Biochemist: What is the starting design, and how does it sit on its target?

The target is a metal-dependent hydrolase: MGEQPLTIGSAAEPVVEIRRSARRRRTVSAYRDGDRIVVLVPARLTKTQERTLVAEMVDKVQARDRRLRPSDAQLAARGQDLSARYLGGLARPTSVRWVDNQRSRWGSCTPLDGTIRLSSRLQGMPEWVVDYVLLHELAHLLQPGHGKSFWTLLSGYPHLERARGFLEGVAHTDGSGESVADDEPDVEDAPAG

The starting binder is a 63-residue minibinder: MSKEEAKEIMEEILHGEPDFIIILAEDAKDLMEQLKEEFGISEEELNEILKRKGIKIIIPKIQ

Here is the predicted structure of the unmutated complex.
């Protein structure tokens, strides 16, 4: 009891449960059940048929999930797109990832090694809010602090003020007070309401 | 395709709640005609049911 196979999927790969049914002849069905993907297949499939259909279903479920809950890879790709669109392609992080242990910050940037981290609390928020935080951290690769130069970098982003307001509202209910990535003592941040 | 197979497909569509379904058929046109015949629905009605339930059908040419 308590022993698990050492080679069951890593955090990067899904756990797949295959349920075979003798009564199924013409359908293969799949759904997400928590941290696993359940695939229901006819028991009469050859092993090759089963493998092919299961792989296709897993891919479909994962593609849908990536659209709804971006992975680190999707976040990094989105960051490249935002850098190209708004920062001239000059912000080139070495890594971008989601983190769970970041309660007082929506995002952070370590410019010396080019790492960007976004709080997983952003997952489920409107895409334009997530994009703002990501763009904000990308801009720190080019401009530390929150002076005029920094905000000029972001001035082309159409949802800038809307996203800031959204996050300030969330921080109010949460009691943390600020969305501060690599917090700086720059008092020229947007005026309080 | 047999009547039992058509019932399986419709049962999964109507009462299962999967995120995705693959239907194993040799010909999508034949599948749709047989489902219409067995259950007395138009292709448009069937497509509406699939949309309402959020079911996606993928008909690979396998076998």
């Amino acid at each position: 009891m308590g022993e698990q196979p050492l080679t069951i999927g890593s955090a990067a790969e899904p756990v797949v449960e295959i349920r075979r049914s003798a009564r199924r002849r013409r359908t293969v069905s799949a759904y997400r059940d928590g941290d696993r993907i359940v695939v229901l297949v006819p028991a009469r499939l050859t092993k090759t048929q089963e493998r092919t259909l299961v792989a296709e279903m897993v891919d479909k479920v994962q593609a849908r999930d990536r659209r709804l809950r971006p992975s680190d890879a999707q976040l990094a790709a989105r960051g490249q797109d935002l850098s190209a669109r708004y920062l001239g392609g000059l912000a080139r992080p070495t890594s971008v990832r989601w983190v769970d242990n970041q309660r007082s910050r929506w995002g952070s940037c370590t410019p010396l090694d080019g790492t960007i981290r976004l709080s997983s609390r952003l997952q489920g928020m409107p895409e334009w809010v997530v994009d703002y935080v990501l763009l904000h951290e990308l801009a720190h690769l080019l401009q530390p602090g929150h002076g005029k130069s920094f905000w000029t970098l972001l001035s082309g982003y159409p949802h800038l003020e809307r996203a800031r307001g959204f996050l300030e509202g969330v921080a109010h209910t949460d009691g943390s007070g600020e969305s501060v990535a690599d917090d700086e003592p720059d008092v020229e941040d947007a005026p309080a309401g | 395709m047999s009547k039992e197979e058509a019932k399986e497909i419709m049962e999964e569509i109507l009462h299962g709640e999967p995120d995705f379904i693959i239907i194993l058929a040799e010909d999508a046109k034949d599948l749709m005609e047989q489902l219409k015949e067995e259950f007395g629905i138009s292709e448009e009605e069937l497509n509406e049911i699939l949309k309402r339930k959020g079911i996606k059908i993928i008909i690979p040419k396998i076998q």

Structural biologist: All structures and binding effects here are model predictions, and experiments might show otherwise. The binder's first strand pairs with a target strand, with backbone hydrogen bonds from D19 and F20 to target A30 and from I22 to target V28. Binder F20 and I22 also rest against a target helix, while E5, E8 and E12 on the binder's first helix face the target's arginine-rich loop, R23 to R26.

Biochemist: The first candidate is E5M/P18V/D19L/Q63T. E5 forms a salt bridge with target R26, P18 touches S29, and Q63 grazes Q49. D19 pairs with the charge of target R64 and hydrogen-bonds to the R32 backbone. What happens?

Structural biologist: Predicted affinity is lower. L19 reaches target V61, but both salt bridges and the R32 bond disappear, and binder E8 loses part of its hold on the loop. The new nonpolar contact probably cannot repay those losses.

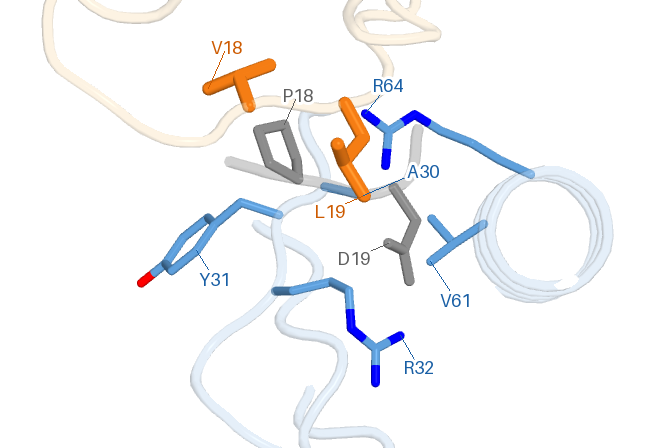
D19L and P18V near target Y31, R32 and R64, with old side chains gray, new ones orange and target residues blue. The close-ups each come from a single predicted structure, whose polar contacts are dashed; a bond that most other predictions lack is treated as absent in the text.

Biochemist: What about P18A/D19Q, replacing the proline on target S29 and the aspartate by R32 and R64?

Structural biologist: The pair is expected to help and becomes the template. Q19 gives up the salt bridge but keeps the bond to target R32. A18 makes only light contact, and binder E17 now leans on target Y31. A neutral amide apparently suffices at 19, though either mutation could supply the gain.

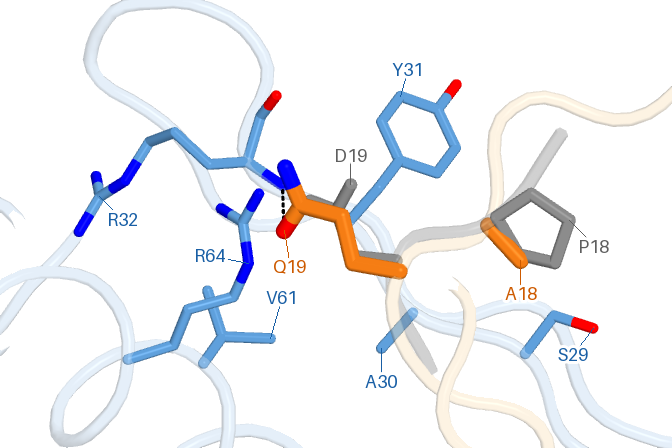
D19Q and P18A beside target S29, Y31, R32 and R64.

Biochemist: Binder F20 lies against target M57, K60, V61 and R64. How does F20Y fare?

Structural biologist: It is expected to hurt. Y20 keeps the backbone pairing but loses target K60, and binder E17 leaves Y31. The added hydroxyl may fit poorly on a surface made of hydrophobic residues and the carbon stems of basic ones.

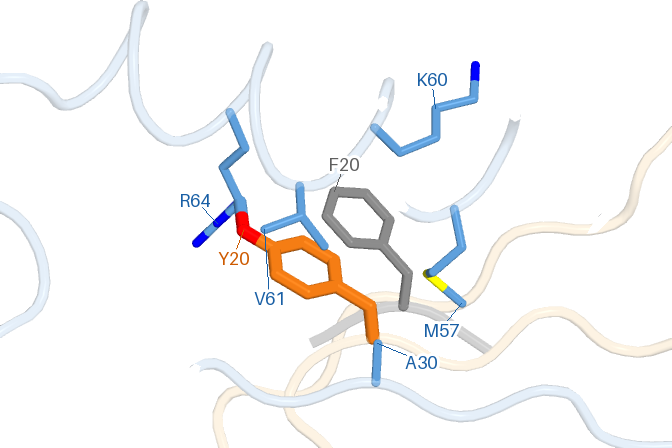
F20Y among target M57, K60, V61 and R64.

Biochemist: Next is E5Q/E12D/L24H/I58Y. E5 and E12 form salt bridges with target R26 and R24, L24 sits against R26, and I58 touches K60.

Structural biologist: Predicted affinity is far lower, and no reliable binding arrangement emerges. Removing one acid and shortening another could weaken attraction to the loop, but the two new rings may also be responsible.

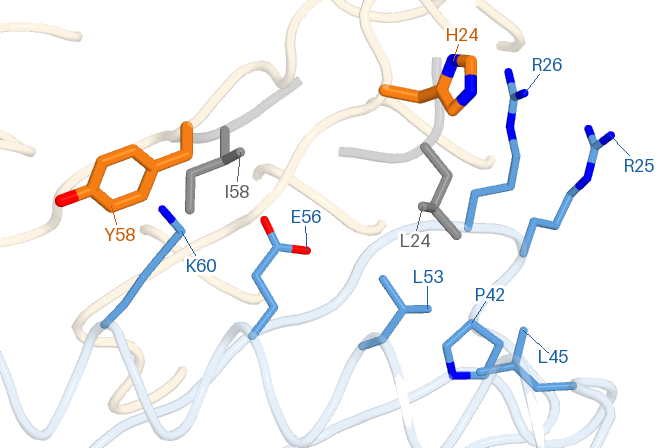
L24H and I58Y with target R26, L53 and K60.

Biochemist: And I21L alone? The isoleucine touches target T27.

Structural biologist: Lower predicted affinity, although L21 touches both T27 and S29 on the target. The contacts don't explain it. Isoleucine's general preference for strands is one possibility.

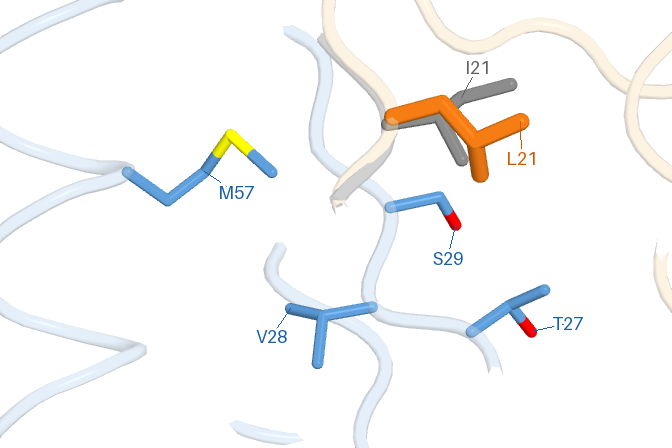
I21L beside target T27 and S29.

Biochemist: Consider E4D/E5A/I9L/E12Q. E4 has no steady partner, I9 brushes target T27, and E5 and E12 pair with R26 and R24.

Structural biologist: This set is expected to hurt. A5 still touches target R26, and Q12 hydrogen-bonds to R24 and T27, but both salt bridges are gone, as is a hydrogen bond from binder L24 to R26. Less negative charge facing the arginines is a plausible cause.

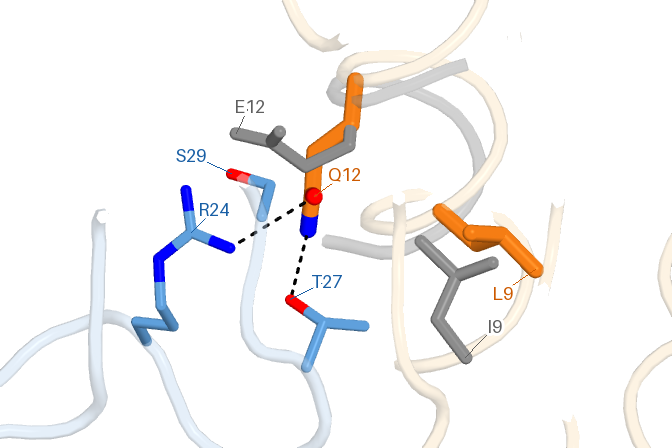
E12Q and I9L near target R24, T27 and S29.

Biochemist: What of E5D/E17K/I21L/A25V? E5 pairs with target R26, E17 rests on Y31, I21 touches T27, and A25 just brushes R26.

Structural biologist: Predicted affinity is higher, so all four enter the template. D5 forms salt bridges with both target R25 and R26, and binder I22 gains contact with V28. K17 and V25 keep their predecessors' contacts, while L21 again adds S29. Since I21L alone is unfavorable, the benefit likely comes from the other mutations or from the combination.

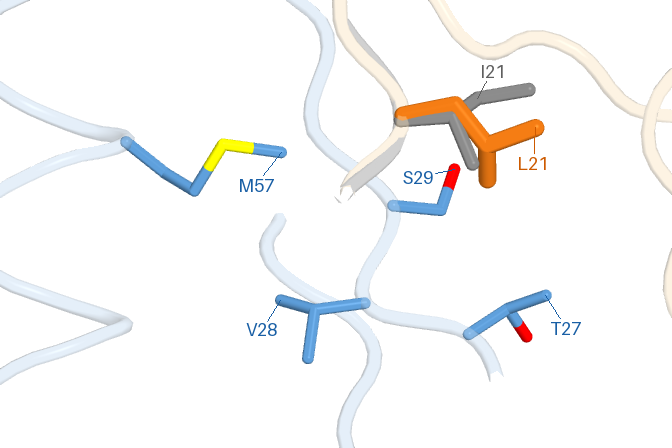
I21L with target T27, V28 and S29.

Biochemist: Then M1Q/K17I, where M1 grazes target R26 and K17 lies on Y31?

Structural biologist: A large drop in predicted affinity, with no trustworthy placement of the binder. The old contacts hardly account for it. A branched, nonpolar residue might suit the binder's loop poorly at 17, but M1Q cannot be excluded.

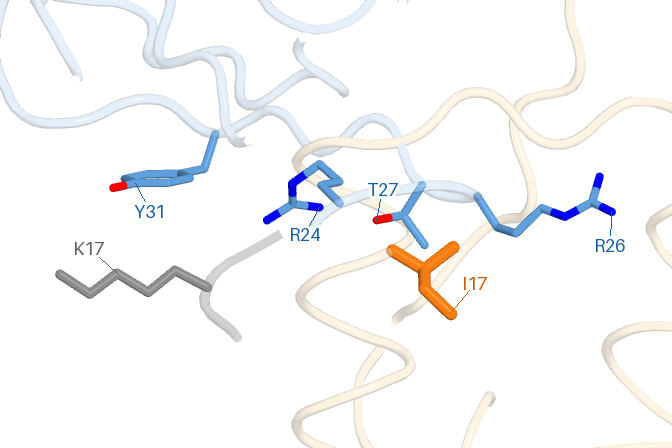
K17I near target Y31, with the variant overlaid on the template's pose.

Biochemist: How about A18I/F20E? A18 lightly touches target S29 through Y31, and F20 covers the helix around M57 and V61.

Structural biologist: These are expected to hurt badly, and the complex has no dependable geometry. Glutamate would put a charge against hydrophobic residues, which target K60 and R64 may not offset. The bulkier I18 could contribute too.

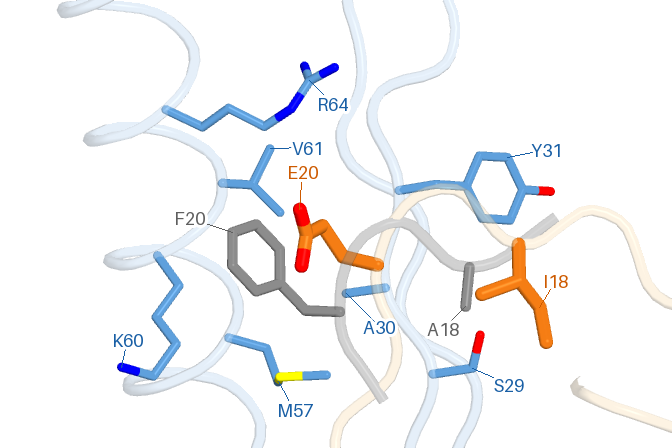
F20E and A18I by target S29, M57 and V61, overlaid on the template's pose.

Biochemist: Binder L24 hydrogen-bonds through its backbone to target R26 and lies against it. What does L24F do?

Structural biologist: It raises predicted affinity and joins the template. F24 keeps those bonds and also reaches target V28 and L53, while binder I22 loses its L53 contact. The larger ring seems to fill the hydrophobic space between the target's strand and helix better.

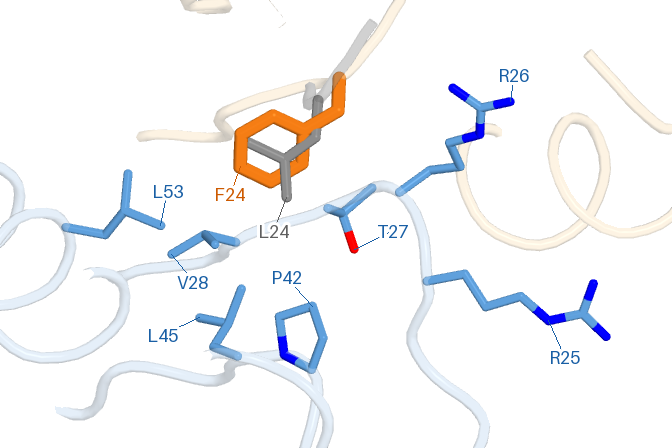
F24, from L24F, among target R26, V28 and L53.

Biochemist: Now E8D/F20M. E8 hydrogen-bonds to the target backbone from R25 to T27 and to the T27 side chain, while F20 sits on the helix.

Structural biologist: Predicted affinity falls sharply. The binder shifts, D8 trades those bonds for a salt bridge with target R23, and M20 misses M57. Binder D5 loses its salt bridges, although E26 picks up one with target R26. A shorter acid and a missing ring may each unsettle the fit.

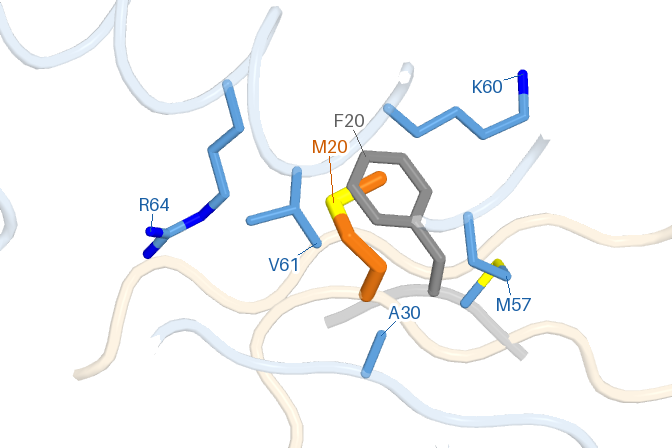
F20M with target M57, K60, V61 and R64.

Biochemist: Take I9E/F20Q/F24E/V25E. I9 and V25 touch target R26, the latter faintly, while F20 contacts M57 and V61, and F24 contacts V28 and L53.

Structural biologist: Much lower predicted affinity, without a credible bound position. Both rings become polar side chains, and extra acids near the target's arginines probably cannot replace that hydrophobic packing.

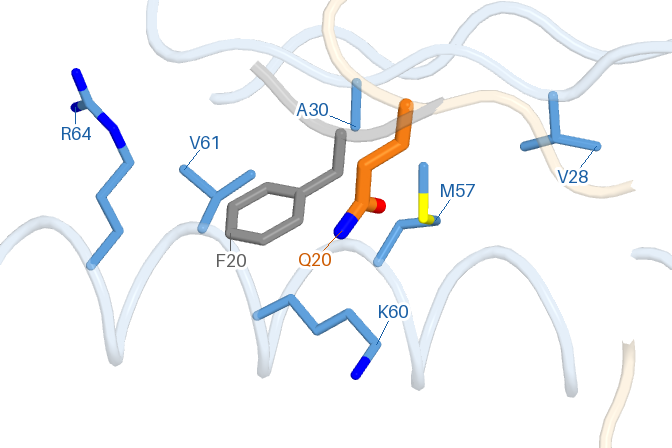
F20Q near target M57 and V61, overlaid on the template's pose.

Biochemist: Q19 touches target Y31 and R64 and bonds to the R32 backbone. What about Q19I?

Structural biologist: That mutation is expected to hurt. Like the earlier leucine, I19 gains target V61 but cannot make the R32 bond. As a single change, it is better evidence that this position favors a hydrogen-bonding side chain.

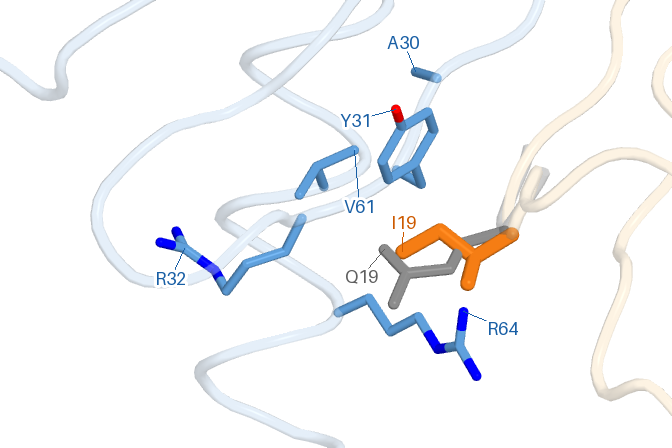
Q19I beside target Y31, R32, V61 and R64.

Biochemist: And E8Q/A18L, changing the glutamate bonded to the target loop and the alanine near target S29?

Structural biologist: Predicted affinity goes down. L18 settles on target S29, but Q8 loses the hydrogen bonds and only skims S21, R24 and L40. Binder D5 again loses its salt bridges, while K17 and E26 form new ones with target D33 and R26. The helix's hold on the loop seems disturbed, though either mutation could be the cause.

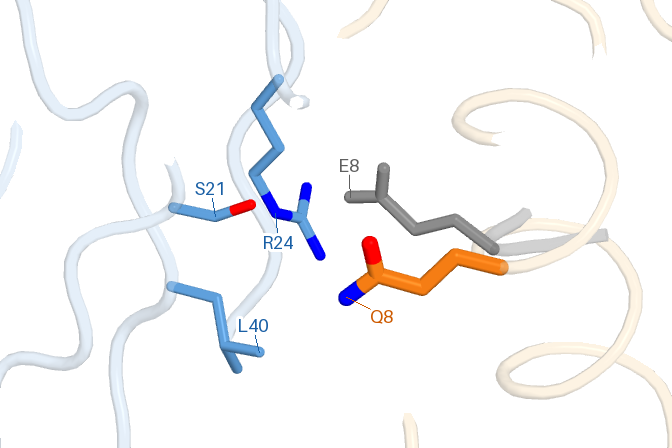
E8Q near target S21, R24 and L40, with the old binder overlaid on the new pose.

Biochemist: What does E8F do alone, replacing the side chain that bonds to target R25, R26 and T27?

Structural biologist: Predicted affinity is about the same, so the template keeps E8. F8 lacks those bonds but lies against target R23 and R24, and binder M1 gains contact with R26 as I9 loses it. An aromatic ring against arginines may compensate, so glutamate is apparently not essential.

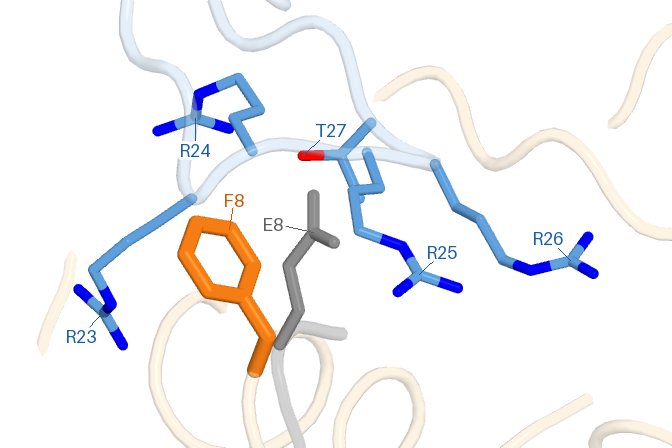
E8F beside the target's R23 to T27 stretch.

Biochemist: Which design comes out best overall?

Structural biologist: The one carrying E5D/E17K/P18A/D19Q/I21L/L24F/A25V. Its predicted affinity is far higher than the starting design's, and its interface is modelled with confidence.

Its sequence is: MSKEDAKEIMEEILHGKAQFLIIFVEDAKDLMEQLKEEFGISEEELNEILKRKGIKIIIPKIQ

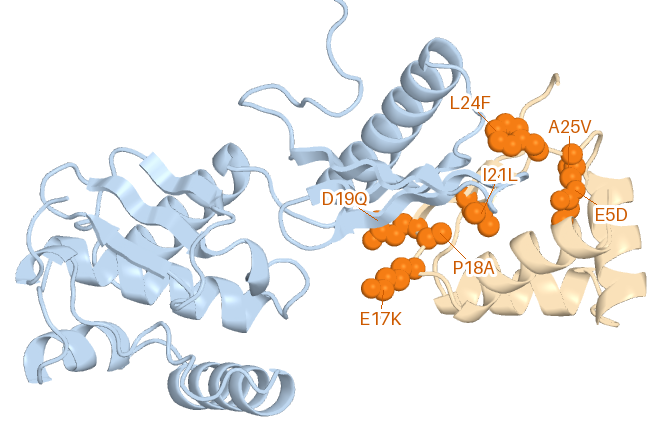
The whole final complex, with the target pale blue, the binder pale orange and side chains that differ from the start as orange spheres.

Biochemist: So what does this target want from a binder?

Structural biologist: The predictions favor backbone pairing with target R26, V28 and A30, flanked by hydrophobic side chains. Phenylalanine at binder position 20 covers target M57 and V61, I22 meets V28 and M57, and phenylalanine at 24 reaches V28 and L53. Position 19 does best with a polar side chain, such as glutamine, that bonds to the target R32 backbone.

Facing the arginine loop, they favor acids at binder positions 5 and 12, although that evidence comes from combined mutations. Position 8 accepts glutamate or phenylalanine, whereas the candidates with aspartate or glutamine there fare worse. The changes to avoid are replacing F20, even with tyrosine, putting polar residues at 24, making 19 nonpolar, and stripping acids from the face of the first helix.